Fitting an antibody to a lysine-rich helix

A helix that mixes charged lysines with tyrosine and cysteine sets a binder two chemical tasks at once: covering nonpolar surface and accommodating polar groups that would otherwise sit in water. Here that helix and its neighboring loops belong to a phage-type transcriptional regulator from Clostridioides, and the binder is an antibody Fv. All structures and effects on binding are a model's predictions, not measurements.

Target sequence: MFKNNLKYYRKCKGMTQIQLARKAGITNDYISQIERGIKNPGLLMAKKISSILEQNIEEVFFIQS

Starting design: VH: QVQLVQSGAEVKKPGASVKVSCKASGYTFTKYFIHWVRQAPGQGLEWMGYIYPGNGLTKYNEKFKGKATMTSDTSASTAYMELSSLRSDDTAVYYCARDHRLSFALLYWGQGTTVTVSS VL: DIVMTQSPSTLSASVGDRVTITCKASQSVGYDLAWYQQKPGKAPKLLISDASTLQSGVPSRFSGSGSGTEFTLTISSLQPDDFATYFCQQYHEIPYTFGQGTKLEIK

Backbone model:
């Protein structure tokens, strides 16, 4: 299972899934699927989401020990 | 080693306030939420809220809004919870805990601080 | 608030027994469920996160299963160290509520 920190950093910003989806221009369901590890965003979308969260893409989408 | 060390036991009279501290070590304090959980004598656990020291964001269990105030001091790597207008039913053990980054399960716990409110 | 209901409230068992503790949520929490062990005078200890993920250092006789509204904690062969109180907790939505606890006692 490929895990990410999207939910964690979204909550650090105090954002709902709906709020993040609206800012990123995607569906709430797609945010939910990314958070659950069912789908991975493409590079451009991952960068956009990371920018909204004010985090490096690696912090949000690449699990580091 | 990740460690959370809480301040010592407190005995208070009704109407007073108390500020419990939780000093963190062994990790980057600003990158993880600190949660507060209480346990009244002989009772279960109640989640009170959390703080993200990185930006000061707080979320409270509605039950404790107006009773509890959570703050942090990033220079001291310390989280605080202040309880105001104490009543006898605020008597409990209060825990701080750090979650797991991949989930909000509470992985590391402080030793607990007993707050006793009696006349 | 999501209500977490544990059963049984008290369970008497012997060393070597297989025991099962159930946790039910009043609405779906997906997999956002943890199990904790607490001994008298001690802080709770995380056993299981995300319904089934065993934490490092927790004996393999502990296992978790379930999703949505029903979850179980199983101890396959009870040891003396396992007599404690067990709590489930959901972290799907605030407030992150706990079950009322299950006290596991020696028979």
């Amino acid at each position: 299972m490929f895990k990410n920190n999207l939910k964690y950093y979204r909550k650090c910003k105090g954002m709902t899934q709906i709020q993040l989806a609206r800012k990123a221009g995607i569906t709430n369901d797609y945010i939910s699927q990314i958070e659950r590890g069912i789908k991975n965003p493409g590079l451009l979308m991952a960068k956009k989401i990371s920018s909204i969260l004010e985090q490096n893409i690696e912090e949000v989408f690449f699990i580091q020990s | 080693q990740v460690q959370l060390v809480q301040s010592g036991a407190e005995v208070k009279k009704p109407g007073a306030s108390v500020k419990v501290s939780c000093k963190a070590s062994g990790y980057t304090f600003t990158k993880y939420f600190i949660h507060w959980v209480r346990q009244a004598p002989g009772q279960g656990l109640e989640w009170m809220g959390y703080i993200y020291p990185g930006n000061g964001l707080t979320k409270y269990n509605e039950k404790f809004k107006g009773k509890a105030t959570m703050t942090s001091d990033t220079s001291a790597s310390t989280a605080y919870m202040e309880l105001s207008s104490l009543r006898s039913d605020d008597t409990a053990v209060y825990y701080c805990a750090r979650d797991h980054r991949l989930s909000f399960a509470l992985l590391y716990w402080g030793q607990g601080t007993t707050v006793t409110v009696s006349s | 608030d999501i209500v977490m209901t544990q059963s049984p409230s008290t369970l008497s068992a012997s060393v070597g027994d297989r025991v099962t503790i159930t946790c039910k949520a009043s609405q779906s929490v997906g997999y956002d469920l943890a199990w904790y062990q607490q001994k008298p005078g001690k802080a709770p200890k995380l056993l299981i996160s995300d319904a089934s993920t065993l934490q490092s250092g927790v004996p393999s006789r502990f296992s978790g299963s379930g999703s949505g509204t029903e979850f179980t904690l199983t101890i396959s062969s009870l040891q003396p160290d396992d007599f404690a109180t067990y709590f489930c907790q959901q972290y799907h939505e605030i407030p992150y509520t706990f079950g009322q606890g299950t006290k596991l006692e020696i028979k």

Binder residues are marked HC (heavy chain) or LC (light chain), and unmarked residues belong to the target. Numbering runs sequentially along each chain and follows no antibody scheme.

At the start, HC Phe33, HC Asp99, HC Arg101 and HC Phe104 surround the target's Tyr8. The second HC loop meets Cys12 and Gly14, while the LC reaches Lys7 and Lys11. Each design is made from, and compared with, the current lead, meaning the best design so far.

1. Should we worry about changing HC lysine 31 to methionine, HC tyrosine 52 to threonine and HC leucine 102 to glutamine? Yes, binding is predicted to worsen. In the starting design, these residues graze Tyr8, rest on Cys12 and lie against Ile63, respectively. The variant cannot be placed reliably on the target, so its contacts are unknown. Lost nonpolar packing is a plausible cause, but no single replacement can be blamed. The starting design remains the lead.

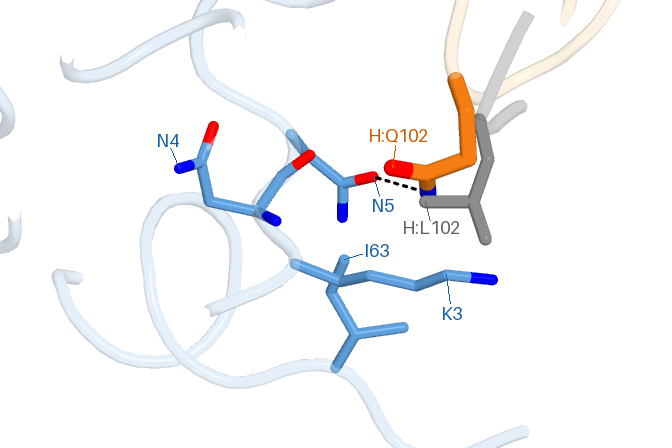
HC leucine 102 to glutamine near Asn5 and Ile63, with the old side chain gray, the new one orange and target residues blue. Each close-up shows one of several predicted models, with close polar atoms joined by dashes; some don't hold up in repeat predictions, and the text doesn't count them.

2. Does changing HC arginine 101 to phenylalanine impair binding? No, predicted binding is about the same. The arginine lies against Asn5 and Tyr8, hydrogen-bonds to Tyr9 and forms a salt bridge with Glu59. Phenylalanine gives up both polar links but packs against Asn5, Tyr8 and Tyr9, while the backbone hydrogen bond from HC Phe33 to Tyr8 disappears. Ring packing may offset these losses. The lead is unchanged.

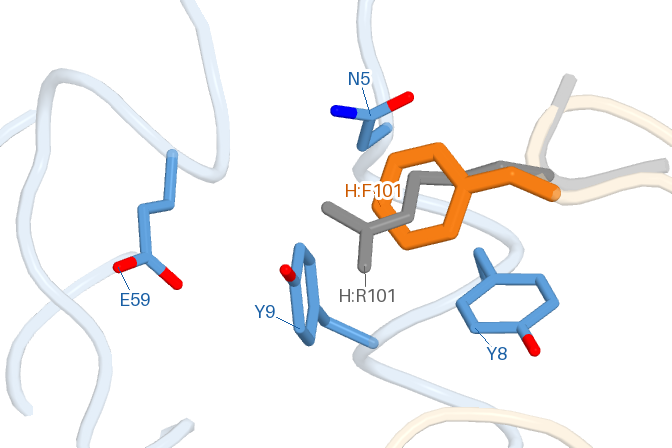
HC arginine 101 to phenylalanine, with target Asn5, Tyr8, Tyr9 and Glu59.

3. Is the binder improved by changing HC tyrosine 52 to valine, HC histidine 100 to serine and LC aspartate 50 to glutamine? It appears not: predicted binding worsens, and the design is set aside. The tyrosine covers Cys12, whereas the histidine only brushes Tyr8 and the aspartate only brushes Lys3. No dependable bound structure emerges for the variant. Removing the ring from Cys12 is a reasonable suspect, though the other replacements may contribute.

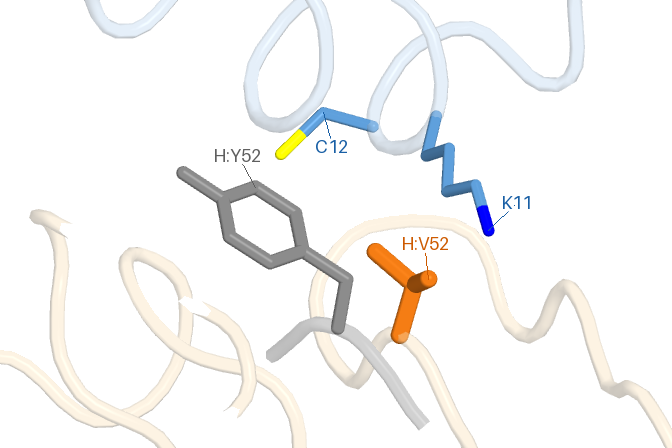
HC tyrosine 52 to valine, beside target Lys11 and Cys12.

4. Does a design changing HC tyrosine 52 to valine, HC asparagine 55 to lysine and HC leucine 102 to serine bind more tightly than the current lead? No, it is expected to bind less tightly, so the lead stands. The original residues supply packing on Cys12, a hydrogen bond to the Cys12 backbone and packing on Ile63. All three contacts are put at risk, but the variant's placement is too uncertain to show which survive.

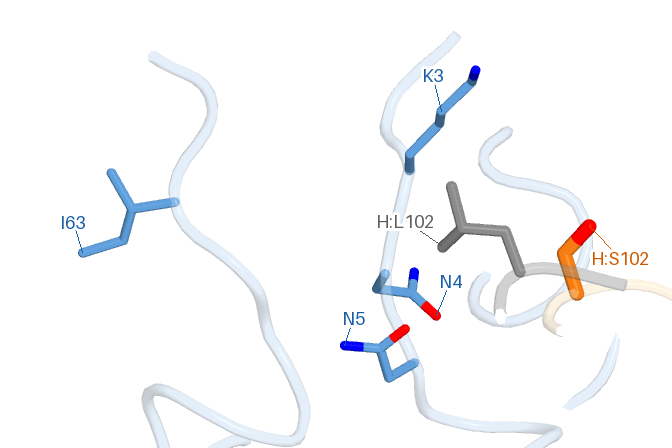
HC leucine 102 to serine, with target Lys3, Asn4, Asn5 and Ile63.

5. Would changing HC leucine 102 to proline hurt the binder's hold on the target? No, it is predicted to help. Proline keeps the leucine's contact with Ile63 and adds one with Asn5, and neighboring HC Arg101 now packs against Tyr9. Because its ring restricts the backbone, proline may steady the third HC loop in a shape that suits this surface. This design becomes the current lead.

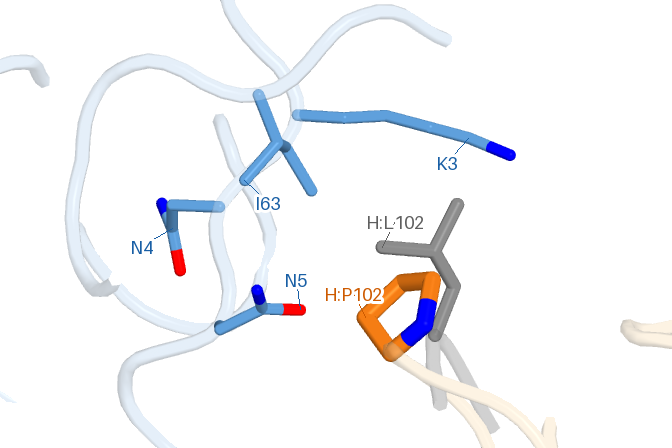
HC leucine 102 to proline, with target Lys3, Asn4, Asn5 and Ile63.

6. What is the verdict on changing HC phenylalanine 33 to proline? It is unfavorable, with weaker modelled binding. Phenylalanine, in the first HC loop, spans Tyr8, Lys11 and Cys12 and hydrogen-bonds to Tyr8 through its backbone. Proline touches only Cys12. New polar links appear elsewhere, including a salt bridge from HC Lys31 to Glu59, but HC Asn55 and HC Pro102 lose their contacts, suggesting that the binder shifts. Phenylalanine stays.

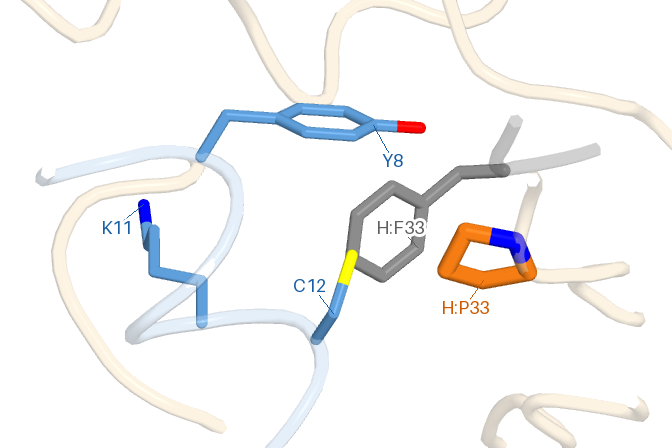
HC phenylalanine 33 to proline, beside target Tyr8, Lys11 and Cys12.

7. Is changing HC phenylalanine 104 to aspartate a cause for concern? Yes, binding is predicted to weaken. The ring lies against Tyr8 and Lys11, and aspartate exchanges that packing for a salt bridge with Lys11. Other contacts form around Lys7 and Lys11, but some with Asn5, Tyr8 and Ile63 are lost. A charge pair here apparently cannot repay the loss of nonpolar cover, and the lead keeps its phenylalanine.

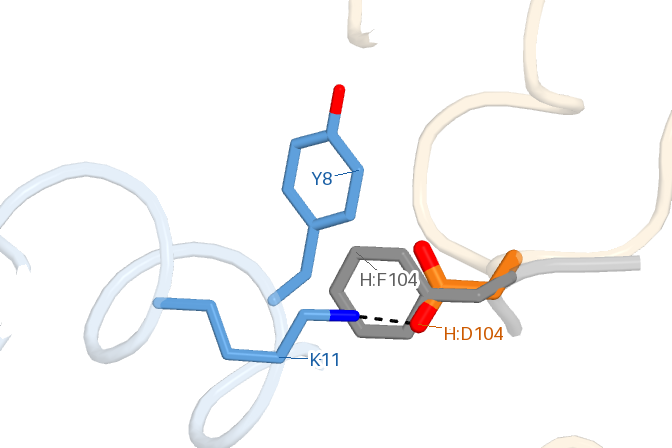
HC phenylalanine 104 to aspartate, beside target Tyr8 and Lys11.

8. Is binding impaired by changing HC asparagine 55 to leucine, HC proline 102 to glycine and HC alanine 105 to threonine? Yes, computed binding is weaker, and none is kept. Leucine rests on Lys13 but cannot make the asparagine's hydrogen bond to Cys12. Glycine only skims Asn5 and Tyr8, where proline sits against Asn5 and Ile63. HC position 105 has no lasting target contact either way. The salt bridge from LC Asp32 to Lys7 also goes, leaving several possible causes.

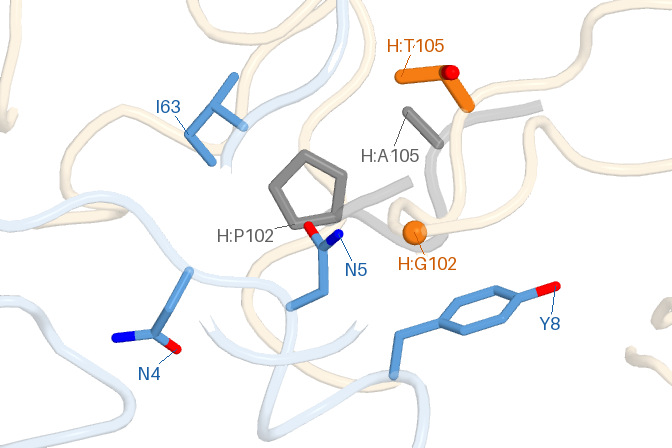
HC proline 102 to glycine and HC alanine 105 to threonine, with target Asn5, Tyr8 and Ile63.

9. Does changing HC phenylalanine 33 to valine improve the binder? Apparently not: predicted binding declines, so the lead stands. Valine keeps the backbone hydrogen bond to Tyr8 but loses the packing against Tyr8, Lys11 and Cys12. As with proline at this position, HC Asn55 and HC Pro102 let go while HC Lys31 pairs with Glu59. A small nonpolar side chain seems unable to fill this space.

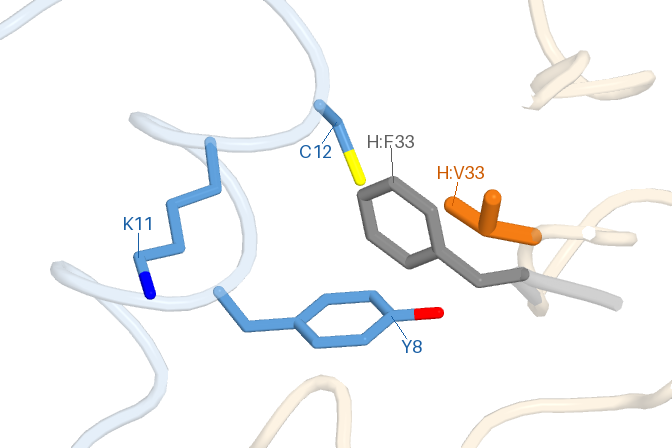
HC phenylalanine 33 to valine, beside target Tyr8, Lys11 and Cys12.

10. Does changing HC phenylalanine 33 to tryptophan give tighter binding than the current lead? No, it is modelled as about equally tight, and the lead is unchanged. Tryptophan covers the same Tyr8, Lys11 and Cys12, although the backbone hydrogen bond to Tyr8 is absent. Set beside valine, which keeps the bond and loses the packing, this suggests that broad aromatic contact matters more.

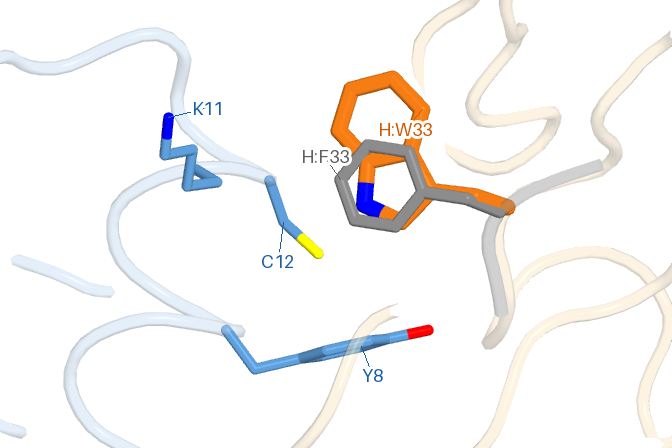
HC phenylalanine 33 to tryptophan, beside target Tyr8, Lys11 and Cys12.

11. Would it hurt to change HC phenylalanine 33 to methionine, HC arginine 101 to phenylalanine and HC proline 102 to glutamate? Yes, it is predicted to hurt binding badly, and the design is dropped. The original residues together reach Asn5, Tyr8, Tyr9, Lys11, Cys12, Glu59 and Ile63, while the variant finds no convincing position. Since the HC 101 replacement alone is tolerated in the starting design, suspicion falls on the other two or on the combination.

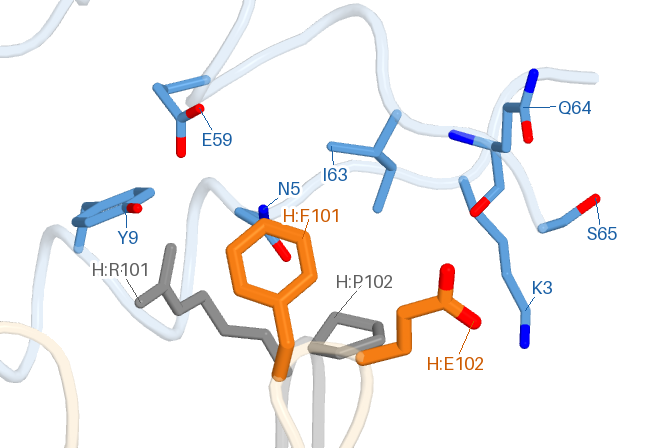
HC arginine 101 to phenylalanine and HC proline 102 to glutamate, overlaid on the earlier design's pose near target Asn5, Tyr9, Glu59 and Ile63.

12. How does binding fare on changing HC tyrosine 32 to glutamate? It is predicted to be far weaker, so tyrosine stays. This residue makes only glancing contact with Tyr8, and the variant has no trustworthy bound structure, so contacts do not explain the size of the effect. Perhaps the ring supports the loop carrying HC Phe33, or a negative charge is poorly tolerated here.

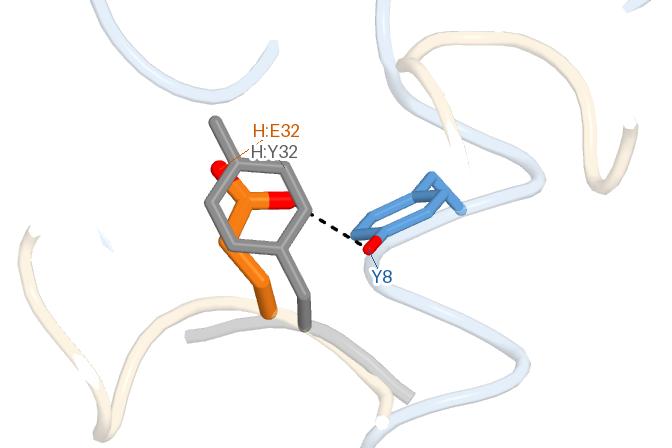
HC tyrosine 32 to glutamate, near target Tyr8.

13. Should we worry about changing LC isoleucine 94 to glutamate? No, it is expected to strengthen binding. Isoleucine, in the third LC loop, has no consistent target contact, whereas glutamate forms a salt bridge with Lys11. LC His92 also gains a backbone hydrogen bond to Lys7. Unlike aspartate at HC 104, this acid reaches Lys11 without sacrificing an aromatic contact, which probably explains the difference. This design becomes the current lead.

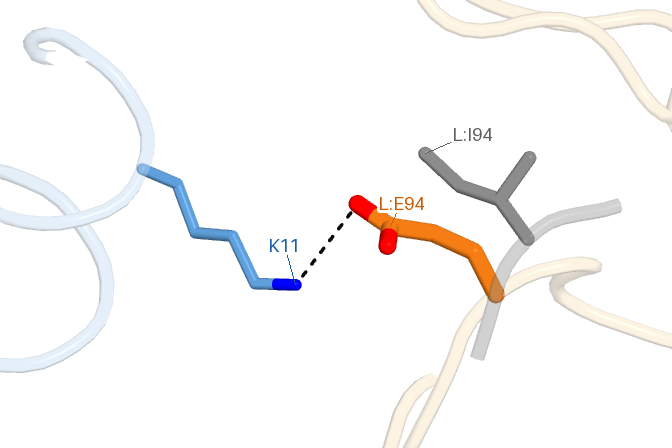
LC isoleucine 94 to glutamate, beside target Lys11.

14. Does changing HC asparagine 55 to tryptophan impair binding? Yes, modelled binding is severely impaired, and asparagine stays. Its small amide hydrogen-bonds to the backbone of Cys12, near the end of the helix. Tryptophan loses that bond and leans on Lys13, as leucine does in design 8. Helix ends expose backbone groups, which likely suit a compact polar partner better than a bulky, hydrophobic one.

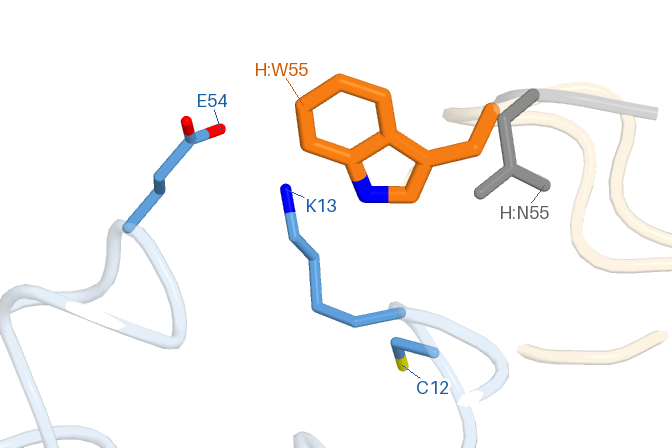
HC asparagine 55 to tryptophan, with target Cys12, Lys13 and Glu54.

15. Is the binder improved by changing HC leucine 57 to valine, HC histidine 100 to leucine and LC aspartate 32 to glutamate? It appears so: predicted binding strengthens, and all three are kept. Valine preserves the contact with Gly14, glutamate preserves the salt bridge with Lys7, and HC position 100 has no stable contact before or after. HC Pro102 trades Ile63 for Tyr8 and Tyr9, HC Arg101 trades packing on Asn5 for a hydrogen bond to Gln55, and HC Phe33 loses its backbone bond to Tyr8. The third HC loop may settle more snugly, but no single replacement can take the credit.

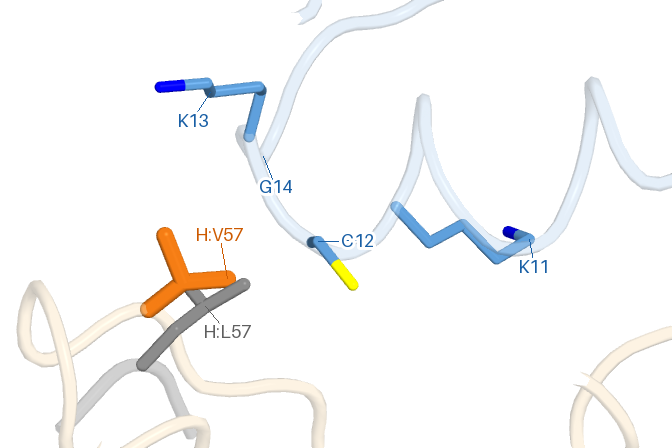
HC leucine 57 to valine, with target Lys11, Cys12, Lys13 and Gly14.

Design 15 is the best overall, with a confidently modelled interface and far better predicted binding than the start. It carries HC Val57, HC Leu100, HC Pro102, LC Glu32 and LC Glu94.

Final design: VH: QVQLVQSGAEVKKPGASVKVSCKASGYTFTKYFIHWVRQAPGQGLEWMGYIYPGNGVTKYNEKFKGKATMTSDTSASTAYMELSSLRSDDTAVYYCARDLRPSFALLYWGQGTTVTVSS VL: DIVMTQSPSTLSASVGDRVTITCKASQSVGYELAWYQQKPGKAPKLLISDASTLQSGVPSRFSGSGSGTEFTLTISSLQPDDFATYFCQQYHEEPYTFGQGTKLEIK

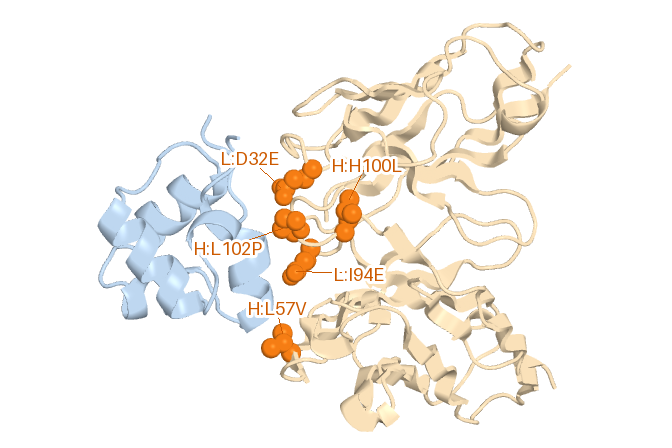
The whole final complex, with the target pale blue, the binder pale orange and side chains that differ from the start as orange spheres.

For this target, the predictions favor aromatic cover over Tyr8, Lys11 and Cys12: phenylalanine or tryptophan at HC 33, phenylalanine at HC 104 and, less certainly, tyrosine at HC 52. They also favor tyrosine at HC 32, proline at HC 102 and asparagine at HC 55 for the Cys12 backbone. HC 101 accepts arginine or phenylalanine, while HC Asp99 hydrogen-bonds to Tyr8 but is untested. Around this core, acidic LC side chains at 94, 32 and 50 meet Lys11, Lys7 and Lys3, with only the first tested alone. The predictions argue against shrinking HC 33, putting bulk at HC 55, or exchanging the rings at HC 32 and HC 104 for acids.